# Substitutions in a nanobody designed against a UPF0102 protein

The target is UPF0102 protein RBG1_1C00001G0953, from an unclassified member of the candidate division Zixibacteria.

Target sequence: MISKTKLGNKGEKLAADFLKNSGMQILDKNFRYGHKEIDIIAKDKDTIVFVEVRARKSTKFGSAEESVTSRKQKLLIEAANFFISKNQLDCEGFRFDVVAIDMKAGPKILHIKNAFTA

Starting nanobody, numbered sequentially rather than by an antibody scheme: QVQLVESGGGLAKPGGSLRLSCVATGTINIILYMGWYRQAPGKDRELVAEILSSGNIDYADSVKGRFTISRDDAKNAVYLQMSDLKSEDTAVYYCNILMIYRGEGIDFSDSYWGQGTRVTVSS

Backbone model:
């Protein structure tokens, strides 16, 4: 038994650790821009990676549920551009990833690179 | 192929101590997560303690202050030091390990479970 808030916090810790072990540098967590929040911002070589973390206790772990709606995509792109501008980053580009975590029977992680394009 | 070998279970008296060990063997990649779960008769399997490769640790409320989890990455091992054992700690204890694999465009993890080691606490 775990609340959605506790499940989300645990998922973000696991996702950050997963990304570090994948060779990425964590730049920021829970970055807020207006009413939007980017769960994790990381760097993969010369690419800035904006990561949406989705943690659940569900048997519906799959790619269809890992999709990001067009409306949310627009909001995330706005937040990403603000982050890059605010920090005056000179990067070759950026991308949006999803880290999906199923916790029903112990943790399982799926990292979907380029879940959508800007 | 990955296999988990658990040991250290057995019979203990209330207030006693046991140390569980779980060693992963085979083709071992980065182990992101190690955890101990338990299942008492008639109950669901529940998390007891977990430890991330970052060193982040979490315990079930029922075992805080009595149990200690640790990992030895050189040996691909996770341990559970159980102290001040109580009858409600009686259960089969399962080791769980999460390993990272890299794929084209998608990285993923595989979860591995031990066969379980029985802990019985009775007078």
């Amino acid at each position: 038994m775990i609340s959605k808030t506790k499940l989300g916090n645990k998922g973000e810790k696991l996702a950050a650790d997963f990304l570090k072990n994948s060779g990425m540098q964590i730049l920021d967590k829970n970055f807020r821009y207006g009413h939007k929040e980017i769960d994790i911002i990381a760097k993969d070589k010369d690419t800035i990676v904006f990561v949406e973390v989705r943690a659940r206790k569900s048997t519906k772990f799959g790619s269809a549920e890992e999709s990001v709606t067009s409306r949310k995509q627009k909001l995330l792109i706005e937040a990403a551009n603000f982050f890059i501008s605010k920090n005056q980053l000179d990067c070759e580009g950026f991308r949006f990833d999803v880290v999906a975590i199923d916790m029903k029977a112990g943790p399982k992680i799926l990292h979907i690179k380029n879940a959508f394009t800007a | 192929q990955v296999q988990l070998v658990e040991s250290g279970g057995g019979l203990a008296k209330p207030g006693g101590s046991l140390r569980l060990s779980c060693v992963a063997t085979g083709t071992i990649n980065i182990i992101l997560y190690m955890g101990w779960y338990r299942q008492a008769p008639g109950k669901d399997r529940e998390l007891v303690a977990e430890i991330l490769s970052s060193g982040n640790i979490d315990y079930a409320d029922s075992v805080k202050g009595r149990f200690t989890i640790s990992r030895d990455d050189a040996k691909n091992a996770v341990y559970l030091q159980m102290s001040d054992l109580k009858s409600e700690d009686t259960a089969v204890y399962y080791c769980n390990i999460l390993m990272i694999y890299r794929g084209e465009g998608i990285d993923f993890s595989d979860s591995y479970w031990g066969q379980g080691t029985r802990v019985t606490v009775s007078s």

All structures here are modeled, and every statement about binding is a prediction drawn from those models, not a measurement.

Step 1. Our calculations indicate that N96S with I100V disfavors complex formation relative to the starting design. Both positions lie in the binder's CDR3, where Ile100 packs on target Phe18 and Asn96 only grazes target Gly106 and Pro107. Valine is a carbon shorter than isoleucine and may cover the aromatic ring less well, but the variant has no reliable pose in which to check this. The starting design is kept.

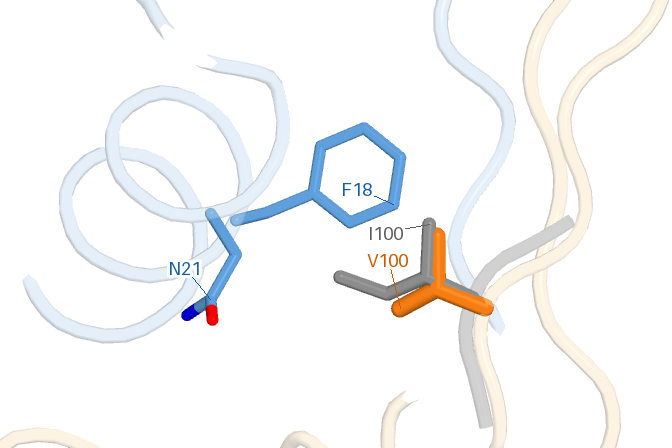
Close-up of I100V near target Phe18 and Asn21, with the old side chain in gray, the new one in orange and target residues in blue. The close-ups each come from a single predicted structure, whose polar contacts are dashed; a bond that most other predictions lack is treated as absent in the text.

Step 2. Should L98I and R102S be made in CDR3, recognition of the target is predicted to deteriorate. Binder Leu98 rests on target Pro107 and Ile109, while binder Arg102 hydrogen-bonds to the backbone of target Asn21 and lies against Ser22. Isoleucine branches closer to the backbone than leucine, and serine lacks arginine's reach, so either could spoil the fit. The variant cannot be placed with confidence and is dropped.

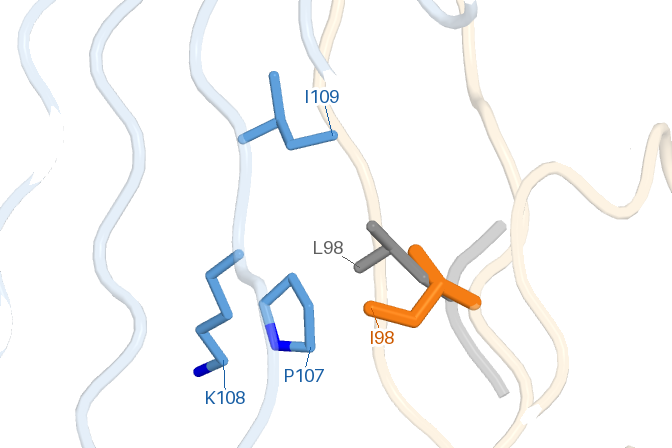
Close-up of L98I with target Pro107, Lys108 and Ile109.

Step 3. If I30T in CDR1 and G105E in CDR3 are applied, binding is expected to go up. Thr30 has less contact with target Asn21 than Ile30 had, and Glu105 simply keeps the backbone hydrogen bond that glycine made with target Lys113. Elsewhere in the binder, Gly103 gains a backbone hydrogen bond to that lysine, Leu32 packs on target Asn21, and Arg102 shifts its hydrogen bond from that asparagine's backbone to its side chain. The gain may come from these adjustments, since the new side chains do not explain it. Both substitutions are carried forward.

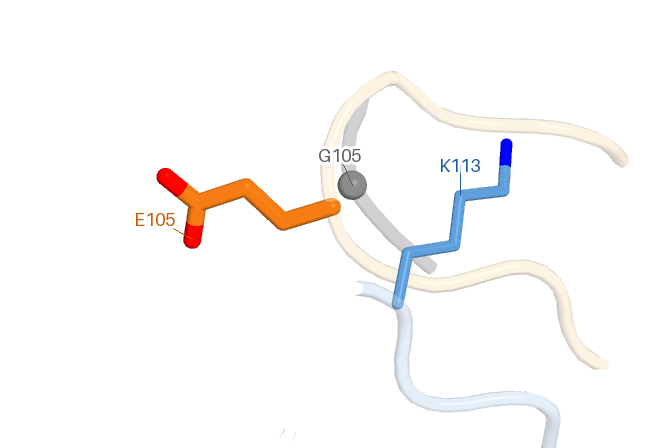
Close-up of G105E with target Lys113.

Step 4. Predicted affinity for the D58S and S111F variant goes down sharply from that of the best design so far. Binder Asp58, in CDR2, has no stable target contact at this stage, and Ser111, in CDR3, only brushes target Pro107 and Lys108. A phenyl ring may be too bulky beside that target loop, but these sparse contacts do not explain so large a loss. No credible pose emerges, and neither substitution is kept.

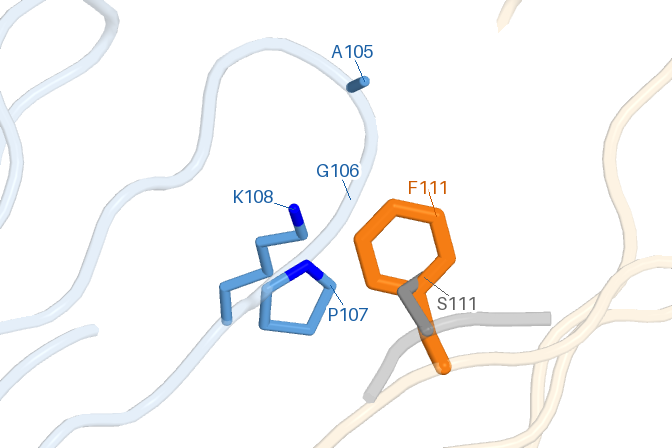
Close-up of S111F with target Ala105, Gly106, Pro107 and Lys108.

Step 5. The calculations indicate that E105P with S109V, both in CDR3, disfavors complex formation. Pro105 retains the backbone hydrogen bond with target Lys113. Val109 keeps its backbone pairing with target Ile109 and adds packing on target Phe18, but cannot make the serine hydroxyl's bond to the Ile109 backbone. Binder Tyr33 also loses target Pro107, and binder Leu98 trades target Ile109 for Leu14. The added hydrophobic contact apparently does not offset the other changes, and the pair is discarded.

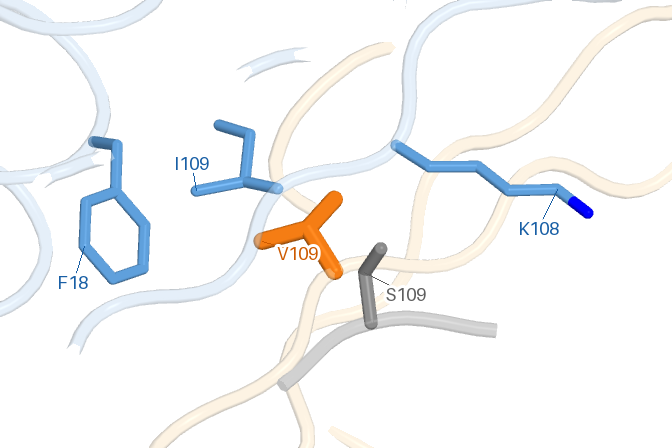
Close-up of S109V with target Phe18, Lys108 and Ile109.

Step 6. Should E50P in CDR2 and L98I in CDR3 be made, modeled recognition deteriorates severely. Proline removes the salt bridge between binder Glu50 and target Lys10, and may distort the nanobody's backbone. Leu98, which packs on target Pro107 and Ile109, is replaced as in step 2, again with no dependable pose. That repetition casts suspicion on L98I without isolating it, and the step 3 design stands.

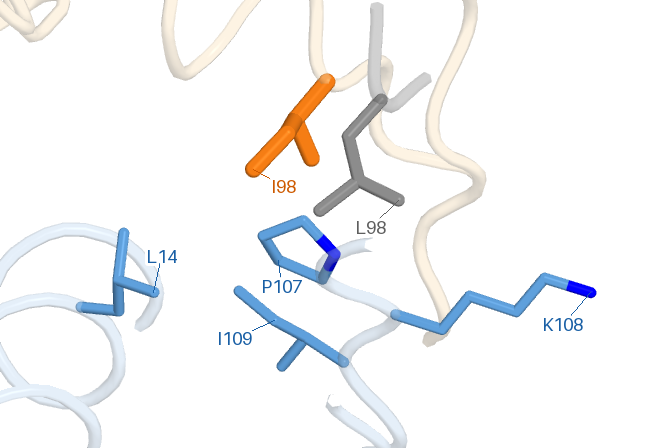
Close-up of L98I with target Leu14, Pro107, Lys108 and Ile109.

Step 7. If T30G in CDR1 and S53T in CDR2 are applied, predicted binding goes down. Gly30 gives up the light contact that threonine had with target Asn21. Thr53 still carries a hydroxyl, yet it loses serine's hydrogen bond to target Asp17 and only skims Asp17 and Asn21. Both positions thus loosen their hold on the same target helix with little in return, which may account for the decline. Neither change is retained.

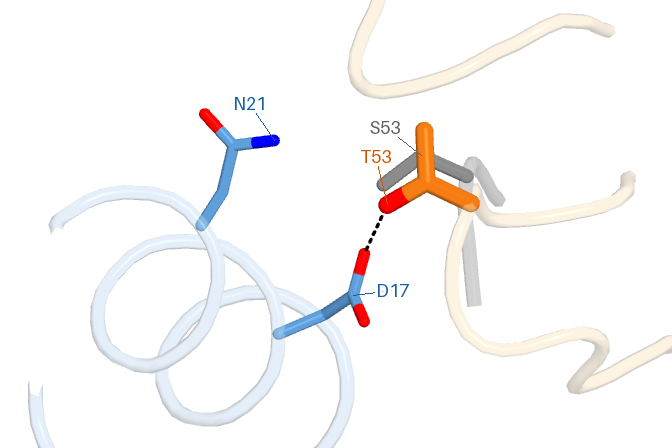
Close-up of S53T with target Asp17 and Asn21.

Step 8. Predicted affinity for the variant with Y33E in CDR1 and R102L in CDR3 goes down. Binder Tyr33 packs on target Pro107, a favorable pairing of rings, whereas glutamate makes only glancing contact with target Lys10, Leu14 and Pro107. Leu102 still lies against target Ser22 but cannot form arginine's hydrogen bonds to Asn21 and Ser22. Either loss could matter, and the best design so far is unchanged.

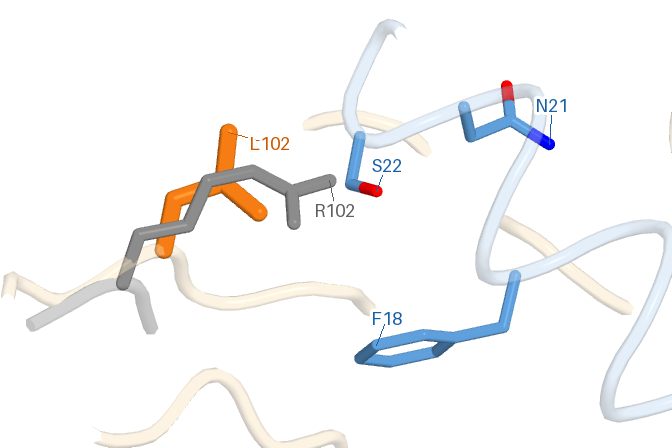
Close-up of R102L with target Phe18, Asn21 and Ser22.

Step 9. Our calculations indicate that Y33L with R102G strongly disfavors complex formation. Binder Leu33 hardly reaches target Leu14 and Pro107, so hydrophobic character alone does not reproduce tyrosine's packing. Gly102 loses both arginine's hydrogen bonds and the packing on target Ser22 that leucine preserved. This fuller loss, along with binder Ser109 no longer packing on target Ile109, may explain the larger drop. The variant is set aside.

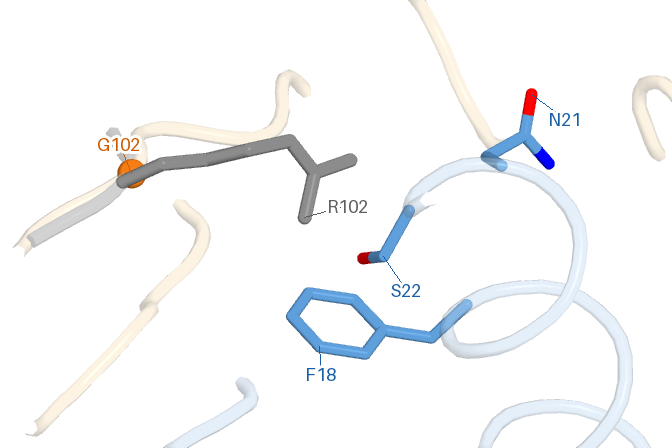
Close-up of R102G with target Phe18, Asn21 and Ser22.

Step 10. Should S53I in CDR2 and D107G in CDR3 be made, recognition is expected to continue essentially unaltered. Ile53 exchanges the hydrogen bond to target Asp17 for packing on Asp17 and Asn21. Gly107 keeps the backbone pairing with target His111 but loses aspartate's side-chain bond to His111, its salt bridge with Lys113 and its packing on Phe18. Those side-chain contacts therefore seem dispensable, or are offset by new packing, including that of binder Thr30 and Ile100 on target Asn21. The step 3 design remains in place.

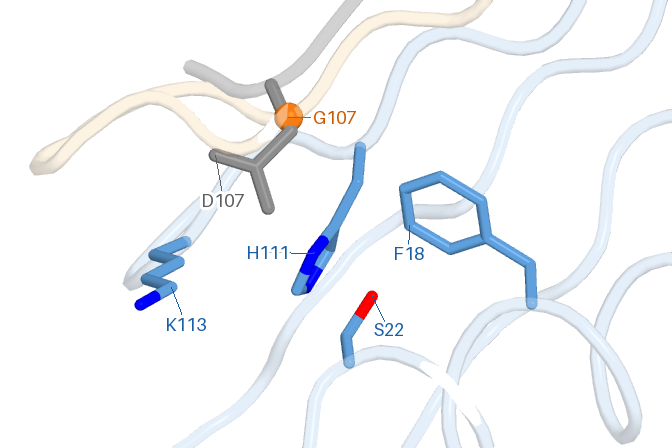
Close-up of D107G with target Phe18, Ser22, His111 and Lys113.

Step 11. If L52I in CDR2 and D107S in CDR3 are applied, computed binding goes up. Ile52 stays on target Leu14 but leaves Asp17. Ser107 gives up aspartate's contacts with target Phe18, His111 and Lys113 and hydrogen-bonds to target Ser22 instead, while binder Arg102 loses its hydrogen bonds. In CDR2, Asp58 now forms a salt bridge with target Lys6, and Asn56 packs on target Lys13. A resettling that engages more of the lysine-rich helix plausibly explains the gain, though it cannot be assigned to either substitution. Both are carried forward.

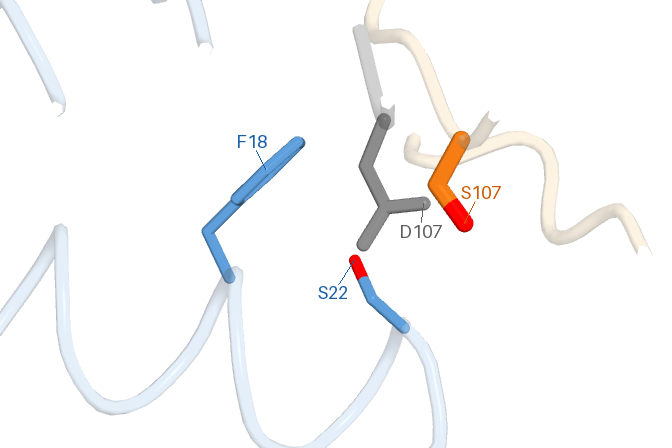
Close-up of D107S with target Phe18 and Ser22, the old binder laid onto the new pose.

Step 12. Predicted affinity for the variant with T30I in CDR1 and S109Y in CDR3 goes up again. Restoring Ile30 restores packing on target Asn21. Binder Ser109 has only marginal contact by now, whereas Tyr109 lays its ring on target Phe18 and pairs through its backbone with target Ile109. Binder Ser107 leaves target Ser22 for a backbone pairing with His111, and binder Phe108 packs on target Phe61 and Lys108, although Glu105 loses its bond to target Lys113. CDR3 appears better seated along the target strand, and this variant becomes the best design so far.

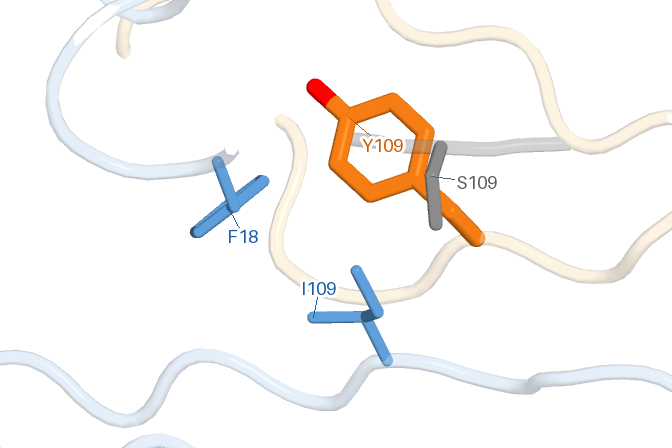
Close-up of S109Y with target Phe18 and Ile109.

Step 13. The calculations indicate that N96L with I100V, both in CDR3, strongly disfavors complex formation. Binder Ile100 now packs on target Phe18 and Asn21, so shortening it may cost contact with both. Asn96 remains on the fringe of target Gly106 and Pro107, and any role it has may lie in supporting its own loop. As in step 1, the same positions change together and no trustworthy pose results. The pair is rejected.

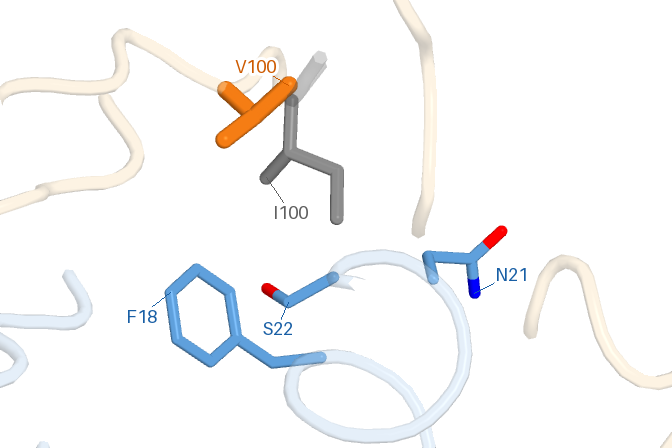
Close-up of I100V with target Phe18, Asn21 and Ser22.

Step 14. Should N96T and D110E be made in CDR3, predicted recognition deteriorates sharply. Binder Asp110 packs on target Lys108 and forms a salt bridge with it. Glutamate keeps the charge but extends it by a carbon, which may not suit the geometry. Replacing the lightly engaged Asn96 could equally be responsible, and there is no reliable pose to distinguish the two. Neither is kept.

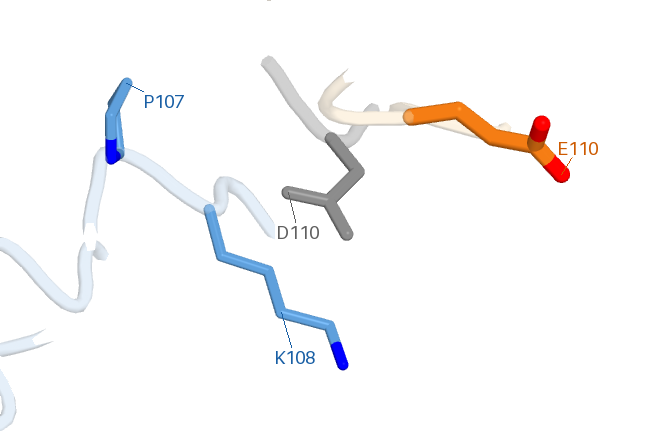
Close-up of D110E with target Pro107 and Lys108.

Step 15. If I30Q in CDR1 and D110Y in CDR3 are applied, binding is expected to go down steeply. Glutamine puts a flexible polar group where binder Ile30 packs on target Asn21. Tyrosine is bulky and uncharged, so it cannot replace the salt bridge from binder Asp110 to target Lys108. The variant finds no convincing pose, and the step 12 design stands.

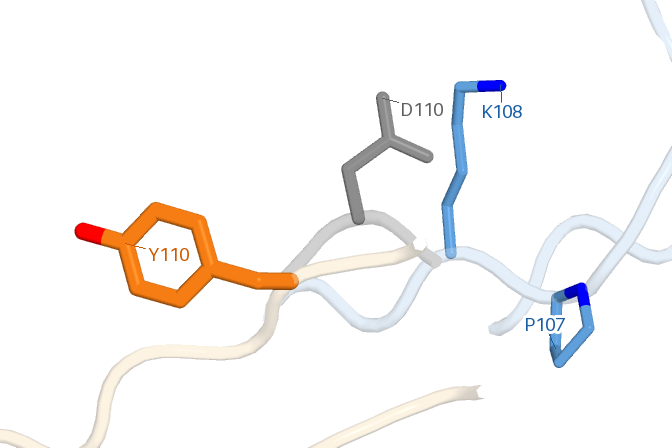
Close-up of D110Y with target Pro107 and Lys108, the variant laid onto the earlier design's pose.

Step 16. Predicted affinity for the variant with D58Q in CDR2 and D110S in CDR3 goes down by a wide margin. Binder Asp58 now forms salt bridges with target Lys6 and Lys10, as Asp110 does with target Lys108. Both replacements are neutral, so lost charge pairing is a likely cause, although no confident pose is available to confirm it. The variant is dropped.

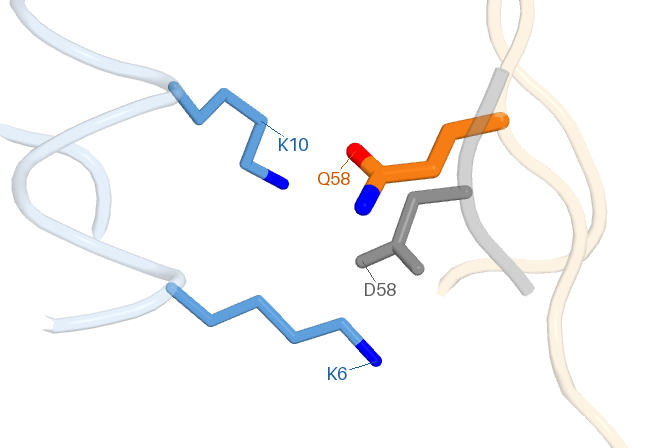
Close-up of D58Q with target Lys6 and Lys10.

The best design overall comes from step 12 and differs from the start by L52I, G105E, D107S and S109Y. Its interface is modeled with confidence, and its predicted binding is far better than that of the starting design.

Final sequence: QVQLVESGGGLAKPGGSLRLSCVATGTINIILYMGWYRQAPGKDRELVAEIISSGNIDYADSVKGRFTISRDDAKNAVYLQMSDLKSEDTAVYYCNILMIYRGEEISFYDSYWGQGTRVTVSS

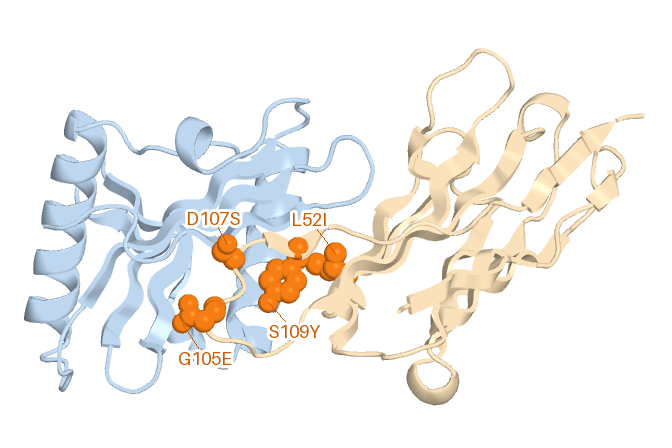
The whole final complex, with the target in pale blue, the binder in pale orange and side chains that differ from the start as orange spheres.

The predictions favor a binder that grips both the target helix from Lys6 to Ser22 and the strand from Lys108 to His111. Acidic side chains meet the target's lysines, with binder Glu50 at Lys10, Asp58 at Lys6 and Lys10, and Asp110 at Lys108. Small hydroxyl groups at binder positions 53 and 54 suit target Asp17, though isoleucine at 53 is tolerated alongside D107G. Hydrophobic side chains cover the rest of the helix, with binder Ile52 on Lys13 and Leu14, and Ile30, Leu32, Ile100 and an aromatic Tyr109 around Phe18 and Asn21.

Along the strand and the loop before it, the favored CDR3 pairs its backbone at positions 107, 109 and 111 with target His111, Ile109 and Pro107, and position 107 needs no charge to do so. Binder Tyr33 and Leu98 cover target Pro107, and binder Phe108 covers target Phe61, Lys108 and Leu110.

The predictions argue against removing the acids at binder positions 50, 58 and 110, replacing Asn96, Tyr33 or Arg102, or putting a large ring at 111. Even the conservative L98I, I100V and D110E appear only in variants predicted to bind worse. Because every step changes two residues, these preferences are inferences from pairs of substitutions.